# Nanobody replacements against a Nocardioides STAS domain-containing protein

Target, a STAS domain-containing protein from Nocardioides: MHFHQFTAVQHGDAVTLGGVIDELSLHELRTVLEHKVGKGALVVDLSHVEYLASIGVNELVAALRRAPSDSPVTLRAVRGSIAQVVMEMNGLPHATELTLPVEERSREVEAH

Starting nanobody, numbered sequentially along the chain: QVQLQESGGGLVQAGGSLRLSCAASGTTVSIRANGWYRQAPGKEREFVATILPNGKTDYADSVKGRFTISRDNAKNTVYLQMNSLKPEDTAVYYCAVFNLGKISGIYWGQGTQVTVSS

Predicted starting complex, target first:
Amino acid sequence: MHFHQFTAVQHGDAVTLGGVIDELSLHELRTVLEHKVGKGALVVDLSHVEYLASIGVNELVAALRRAPSDSPVTLRAVRGSIAQVVMEMNGLPHATELTLPVEERSREVEAH
Amino acid sequence: QVQLQESGGGLVQAGGSLRLSCAASGTTVSIRANGWYRQAPGKEREFVATILPNGKTDYADSVKGRFTISRDNAKNTVYLQMNSLKPEDTAVYYCAVFNLGKISGIYWGQGTQVTVSS
């Protein structure tokens, strides 16, 4: 299978992650989360993540743990996506969606 | 080195049944999440069923109650029992074994065609 480069697309209180989350992309993931966590409620959508290594799972756990109660982090993924299965296997709390989020459709329509 | 070989597909009339098999080599299915996904012409690959190492299962709403995922650890094989088949179940069915290690997230089989005639 061909994997895409790590991406993080930010829209308001949501961040859509994609591609590979591993040792090579961990710094970028960490930077995005450090900028967003604690600054209002945050949704992290992992539906387009193609690979989620255990080091990436640990970074997501850390973000959940350090989020203030008034600025929670919600992990989200489409049911059956790679990230959803990985989060389920690791007992990581997350919201499960049946279809892609509206942010994905808006991005495809090019709303610069 | 990981190989997944699906079998059991074919042509069947609506209301019929098929059992898909996914024989794995180079990996151990019992300690990993396993799944079945399908892709109809002109559509994206969609989730059908998963089974976790602890035996917990999940299903797409469209197949719940009709399809059952299971595995035989001694044969290192994952199954999908498909009952009450409908024309909308027509697709190529892919076996998946989830690798939580270093490089790839999913090993995929080559797929097996399921065609349900009305």

All structures and effects on binding described here came from computational prediction, and none was measured in a laboratory.

Trial 1. N99L, in CDR3, underperformed the starting design in silico. Binder N99 had no stable contact with the target, yet with leucine there the nanobody could not be placed reliably. The contacts did not explain this, though an effect on loop shape was possible. The starting design remained the parent sequence.

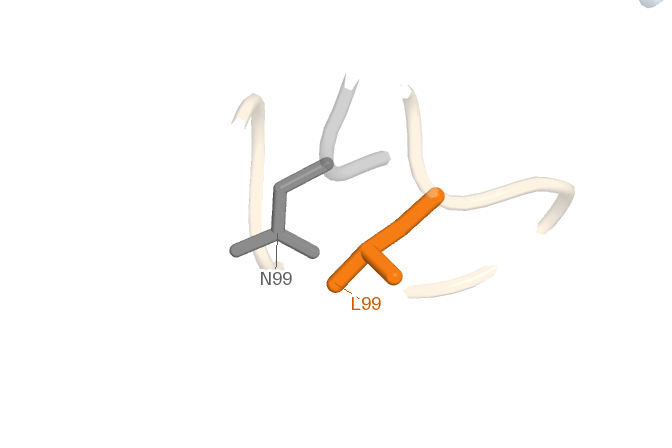
N99L, with no target residue near enough to draw; close-ups show old side chains in gray, new ones in orange and target residues in blue. Each close-up shows one of several predicted models, with close polar atoms joined by dashes; a bond that most other predictions lack is treated as absent in the text.

Trial 2. A33I/F98V/K102L/I106T ranked far lower than the parent sequence and was dropped. In the parent, A33 of CDR1 had rested against target M89. In CDR3, F98 had covered target I82 and V85, I106 had met target I82, and K102 had no regular partner. The variant had no dependable binding mode. Reshaping several hydrophobic contacts at once may have spoiled the fit, but no single replacement could be blamed.

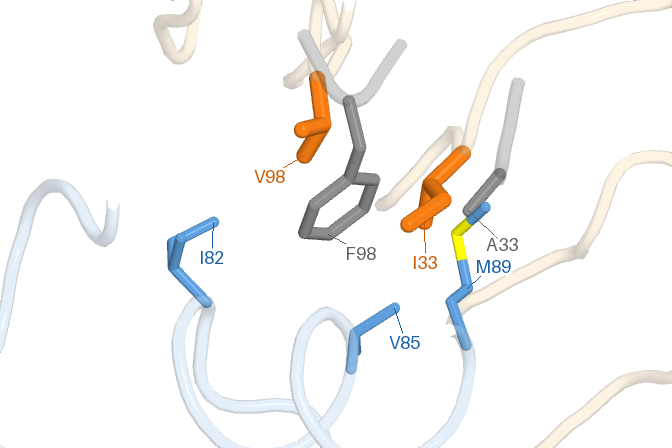
F98V and A33I with target I82, V85 and M89.

Trial 3. N54S/D58N/K102P/I106R underperformed heavily in silico and was discarded. Binder D58 in CDR2 had lain against target R79 and binder I106 against target I82, whereas binder N54 and K102 had made no lasting contact. The new complex was too uncertain to interpret. A proline constraining CDR3 and a charge beside a hydrophobic residue were both possible causes, which this trial could not separate.

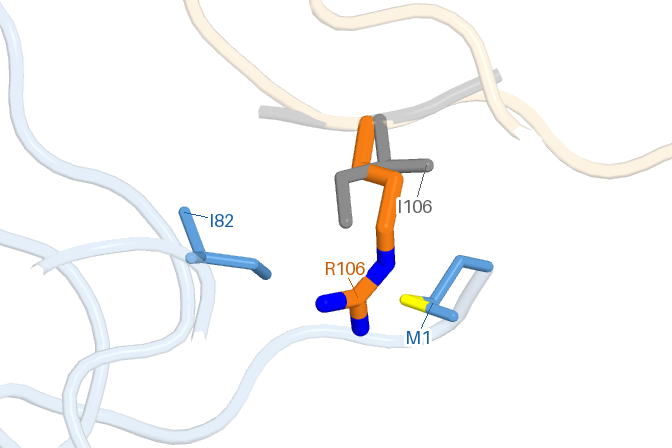
I106R overlaid on the parent's pose, with target M1 and I82.

Trial 4. L52F, in CDR2, outperformed the parent sequence in silico. The leucine had only grazed target E88 and M89, while phenylalanine packed against both and also reached target V85. The larger ring probably covered this face of the target helix more fully. The variant became the parent sequence.

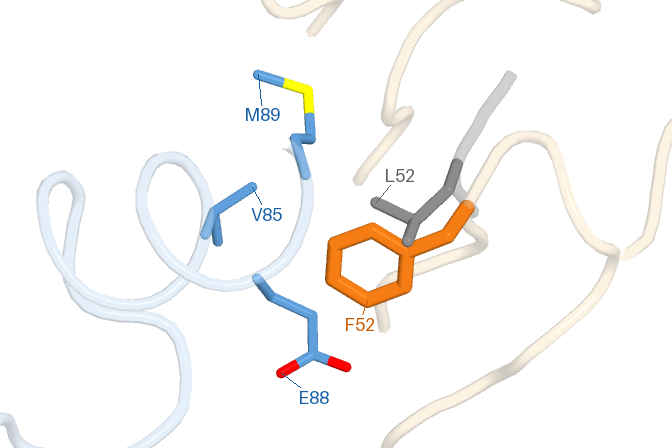
L52F with target V85, E88 and M89.

Trial 5. I106R, in CDR3, ranked lower than the parent sequence. Arginine still lay against target I82, as isoleucine had, but the nanobody shifted. Binder P53 gained contact with target M89, binder F98 lost it, and the backbone hydrogen bond from binder S104 to target Y51 disappeared. These losses seemed to outweigh the gain in this background, and I106 was retained.

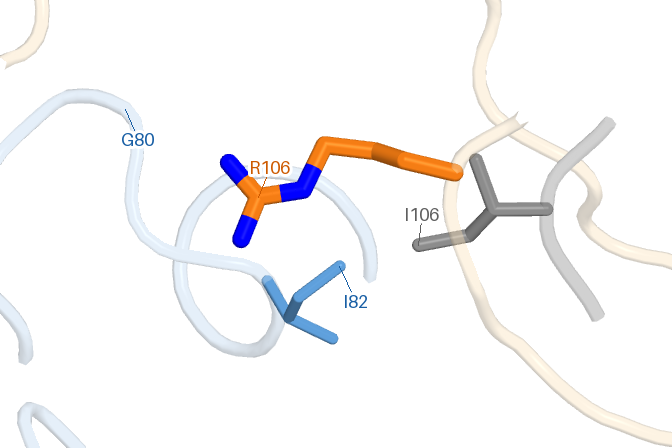
I106R with target G80 and I82.

Trial 6. With A33L, in CDR1, the design ranked far lower. The alanine had packed against target M89, and leucine left the nanobody without a well-defined position on the target. Although leucine is chemically a good partner for methionine, there was probably room for only a small side chain, a reading also consistent with A33I in trial 2. The parent sequence kept A33.

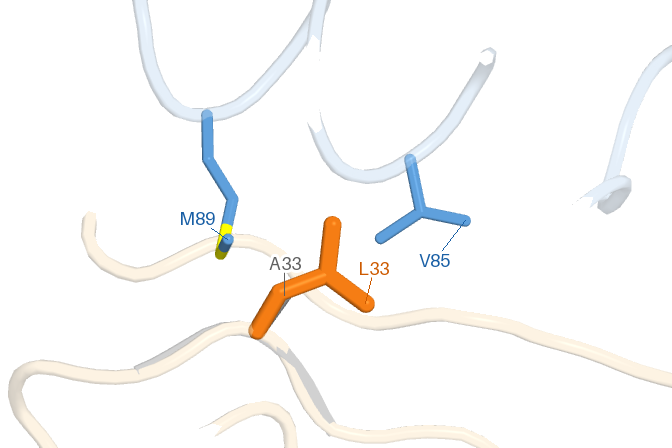
A33L overlaid on the parent's pose, with target V85 and M89.

Trial 7. F52I/D58N/S104Q ranked higher and became the parent sequence. Binder I52 held target E88 and M89 but not V85. Binder N58 gave up the aspartate's salt bridge to target R79 and only brushed target Q84 and E88. In CDR3, where S104 had made a backbone hydrogen bond to target Y51, Q104 packed against target Y51 and I82 and hydrogen-bonded to the backbone of target L52. The nanobody also moved: target M89 exchanged binder A33, F98 and L100 for P53, binder L100 reached target V86, and binder K102 formed a backbone hydrogen bond to target Y51. Glutamine's longer reach was a plausible source of the gain, but its effect was not isolated.

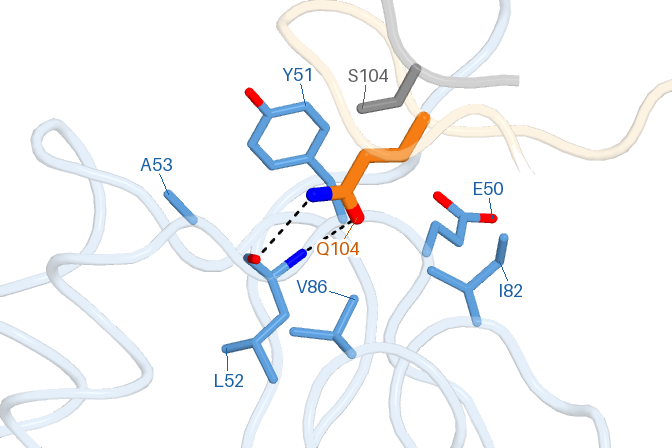
S104Q with the old binder overlaid on the new pose, among target residues including Y51, L52 and I82.

Trial 8. K56H/Y59E/G101I fell far below the parent sequence in the ranking and was set aside. In CDR2, K56 had formed a salt bridge with target E88, and Y59 a backbone hydrogen bond with target R79. G101 in CDR3 had skimmed target Y51. No trustworthy complex emerged for the variant. A mostly neutral histidine would be expected to weaken the charge pairing, although the added glutamate or the loss of a flexible glycine could also have mattered.

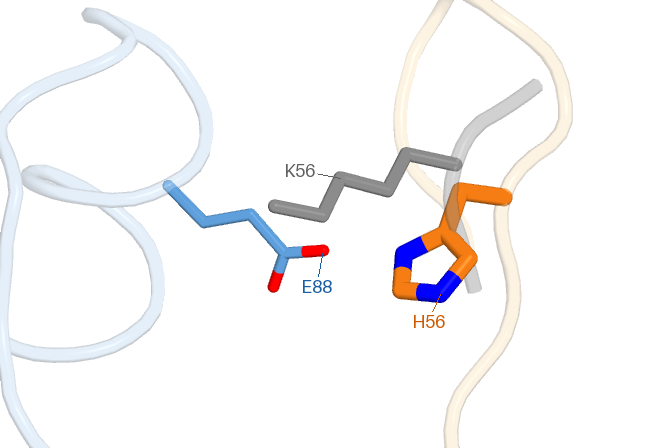
K56H with target E88.

Trial 9. F98G, in CDR3, underperformed by a wide margin in silico. The ring had covered target I82 and V85, and without it the prediction did not settle on a binding mode. Glycine likely left a gap over this hydrophobic patch and may have loosened the loop as well. F98 stayed in the parent sequence.

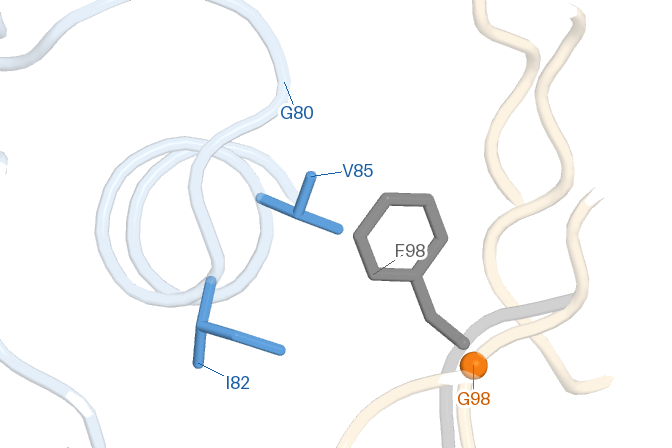
F98G overlaid on the parent's pose, with target G80, I82 and V85.

Trial 10. I31Q/K102I/G105M/I106S ranked much lower, leaving the parent sequence unchanged. Binder I31 and G105 had made only glancing contact with target M89 and I82, respectively. Binder K102 had a backbone hydrogen bond to target Y51, and binder I106 had packed against target I82. The variant's placement was uncertain. A small polar serine may have covered target I82 poorly, but the other replacements could not be excluded.

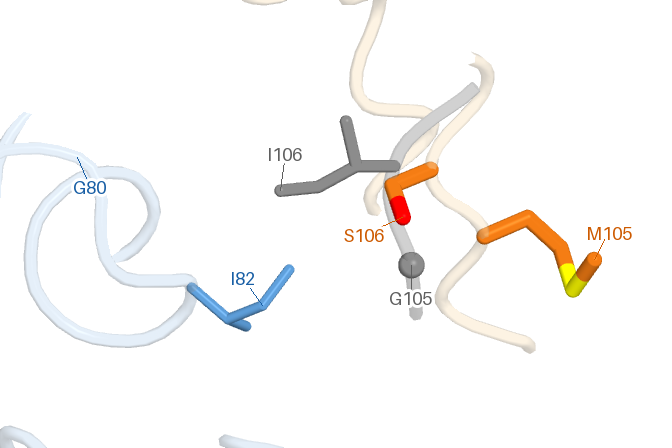
I106S and G105M overlaid on the parent's pose, with target G80 and I82.

Trial 11. I106R, made on the trial 7 design, outperformed that parent sequence in silico and was carried forward. Arginine preserved the contact with target I82 and added a hydrogen bond to the backbone of target G80, while binder N58 gained one to target E88. The same replacement had ranked lower in trial 5. The shift that accompanied F52I/D58N/S104Q may have brought the target backbone within reach of the arginine.

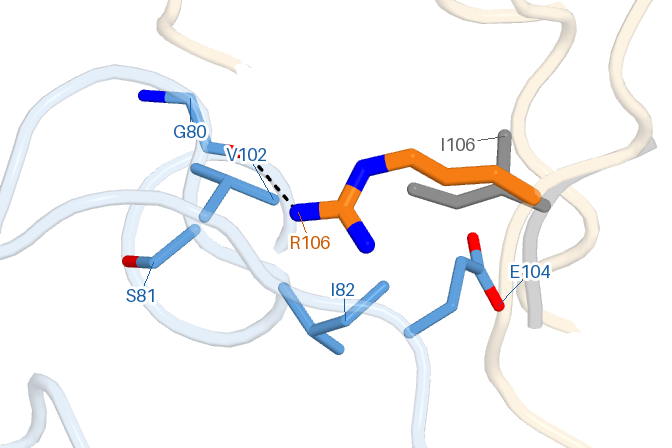
I106R with nearby target residues, including G80, S81 and I82.

Trial 12. Y59F, in CDR2, ranked about level with the parent sequence and was not adopted. The hydrogen bond to target R79 persisted, as expected for one made by the binder's backbone, so the tyrosine hydroxyl appeared dispensable. Binder N58 lost its hydrogen bond to target E88 at no evident cost.

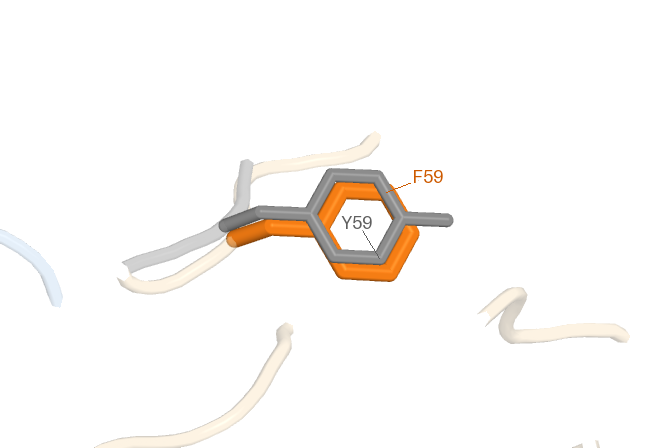
Y59F, with no target residue near enough to draw.

Trial 13. I31T/N34M/Y59F/G105L ranked higher and took over as the parent sequence. In CDR3, G105 had only grazed target I82, whereas L105 packed against target M1. CDR1 positions 31 and 34 had no stable target contact before or after, and binder F59 kept the backbone bond to target R79. Binder N58 lost its hydrogen bond to target E88, and binder R106 its packing against target I82. The new hydrophobic contact was the most visible explanation, though indirect effects from CDR1 remained possible.

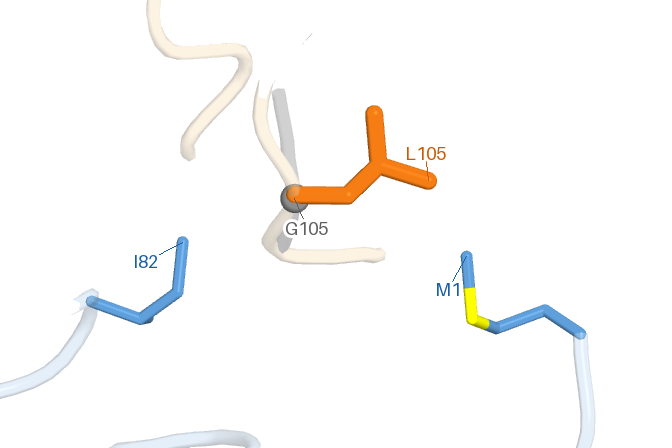
G105L with target M1 and I82.

Trial 14. I52W/Q104K/L105F/R106K strongly underperformed in silico and was not kept. Each replaced residue had engaged the target: I52 at target E88 and M89, Q104 at target Y51, L52 and I82, L105 at target M1, and R106 at target G80. No reliable arrangement was found for the variant. The larger rings may have crowded the interface, or the lysines may have failed to reproduce the hydrogen bonds to the target backbone.

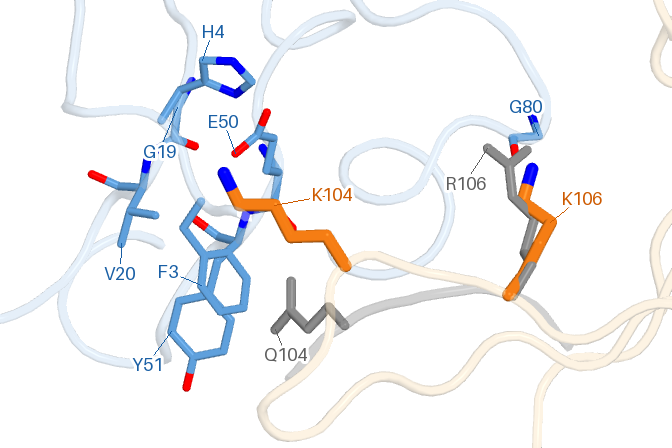
Q104K and R106K overlaid on the parent's pose, with target residues including F3, E50, Y51 and G80.

Trial 15. Q104I ranked far lower than the parent sequence. Isoleucine touched target V86 but lost glutamine's packing against target Y51 and I82 and its hydrogen bond to the backbone of target L52. Binder L100 also left target V86. New contacts from binder A33, I103 and L105 to target M89, Y51 and F3, respectively, did not compensate. The site seemed to need a long side chain with a hydrogen-bonding amide, and Q104 was retained.

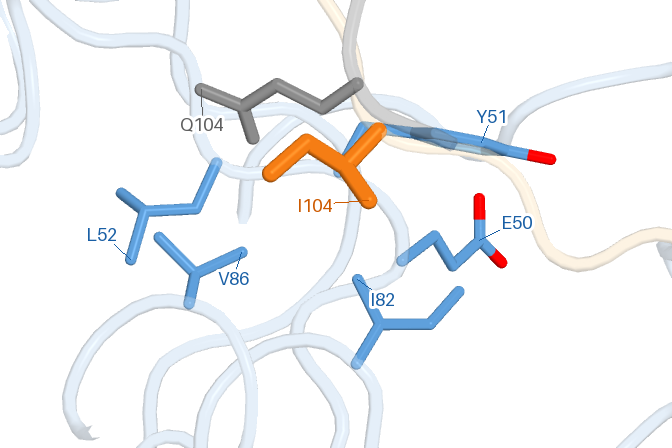
Q104I with target E50, Y51, L52, I82 and V86.

Trial 16. With P53A, in CDR2, the design greatly underperformed in silico. Proline had rested against target M89, and the alanine variant could not be positioned with confidence. The ring probably supplied both a nonpolar surface and a restraint on the loop's shape. The parent sequence stood.

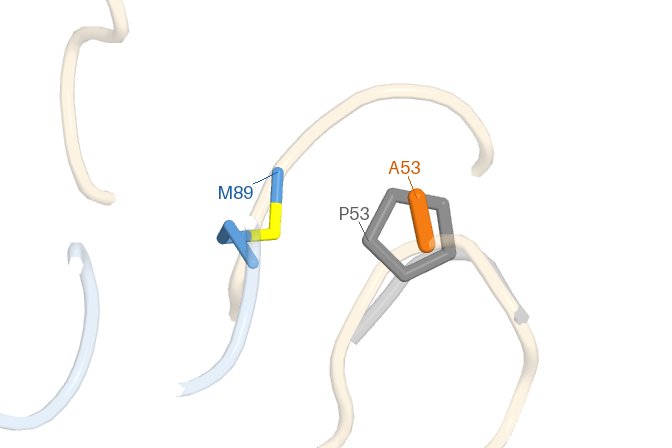
P53A overlaid on the parent's pose, with target M89.

Trial 17. I52H, in CDR2, ranked much lower and was discarded. Isoleucine had packed against target E88 and M89, while histidine gave no clearly defined complex. Since phenylalanine had been favored here in trial 4, albeit in an earlier background, polarity seemed a likelier cause than ring size.

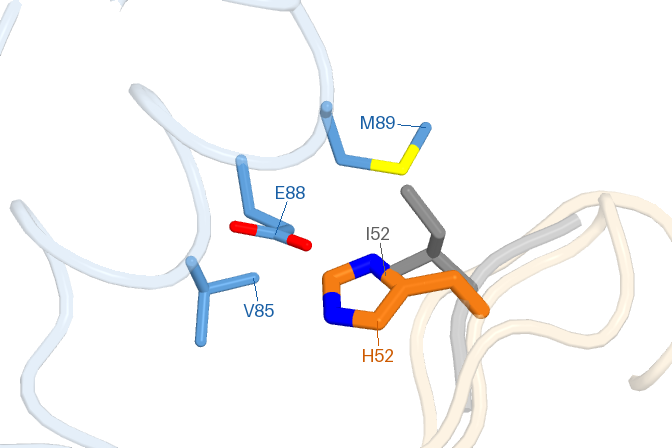
I52H with target V85, E88 and M89.

The best design came from trial 13 and carried I31T/N34M/L52I/D58N/Y59F/S104Q/G105L/I106R. It ranked far higher than the starting nanobody, and its interface was predicted with confidence.

Final sequence: QVQLQESGGGLVQAGGSLRLSCAASGTTVSTRAMGWYRQAPGKEREFVATIIPNGKTNFADSVKGRFTISRDNAKNTVYLQMNSLKPEDTAVYYCAVFNLGKIQLRYWGQGTQVTVSS

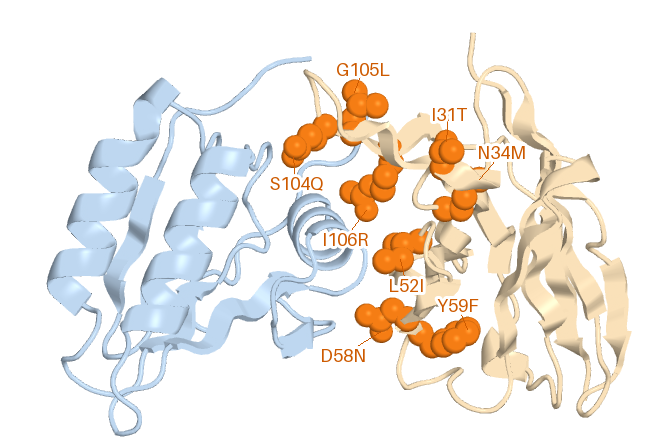
The whole final complex, with the target in pale blue, the binder in pale orange and side chains that differ from the start as orange spheres.

Overall, the predictions favored hydrophobic coverage of the target helix bearing I82, V85, V86 and M89. The binder supplied it through an aromatic F98, an aliphatic L100, P53 and a nonpolar residue such as isoleucine or phenylalanine at position 52. Binder I103 and L105 extended this coverage to target F3 and M1.

Polar groups were favored where they had a specific partner. Binder Q104 bonded to the backbone of target L52, and binder R106 to that of target G80, although arginine helped only after the trial 7 replacements. The modelled interface also paired binder K56 with target E88 and framework D61 with target R79, while framework Y37 and F47 met the target loop around G80. None of these four binder residues was tested alone. Binder position 59 acted through its backbone and accepted tyrosine or phenylalanine.

On the binder, the predictions disfavored stripping the ring from F98 or P53, enlarging A33, placing histidine at 52, and exchanging the amide of Q104 or N99 for a branched hydrophobic side chain. They favored nonpolar side chains sized to fit the helix, with the hydrogen bonds to the target backbone left intact.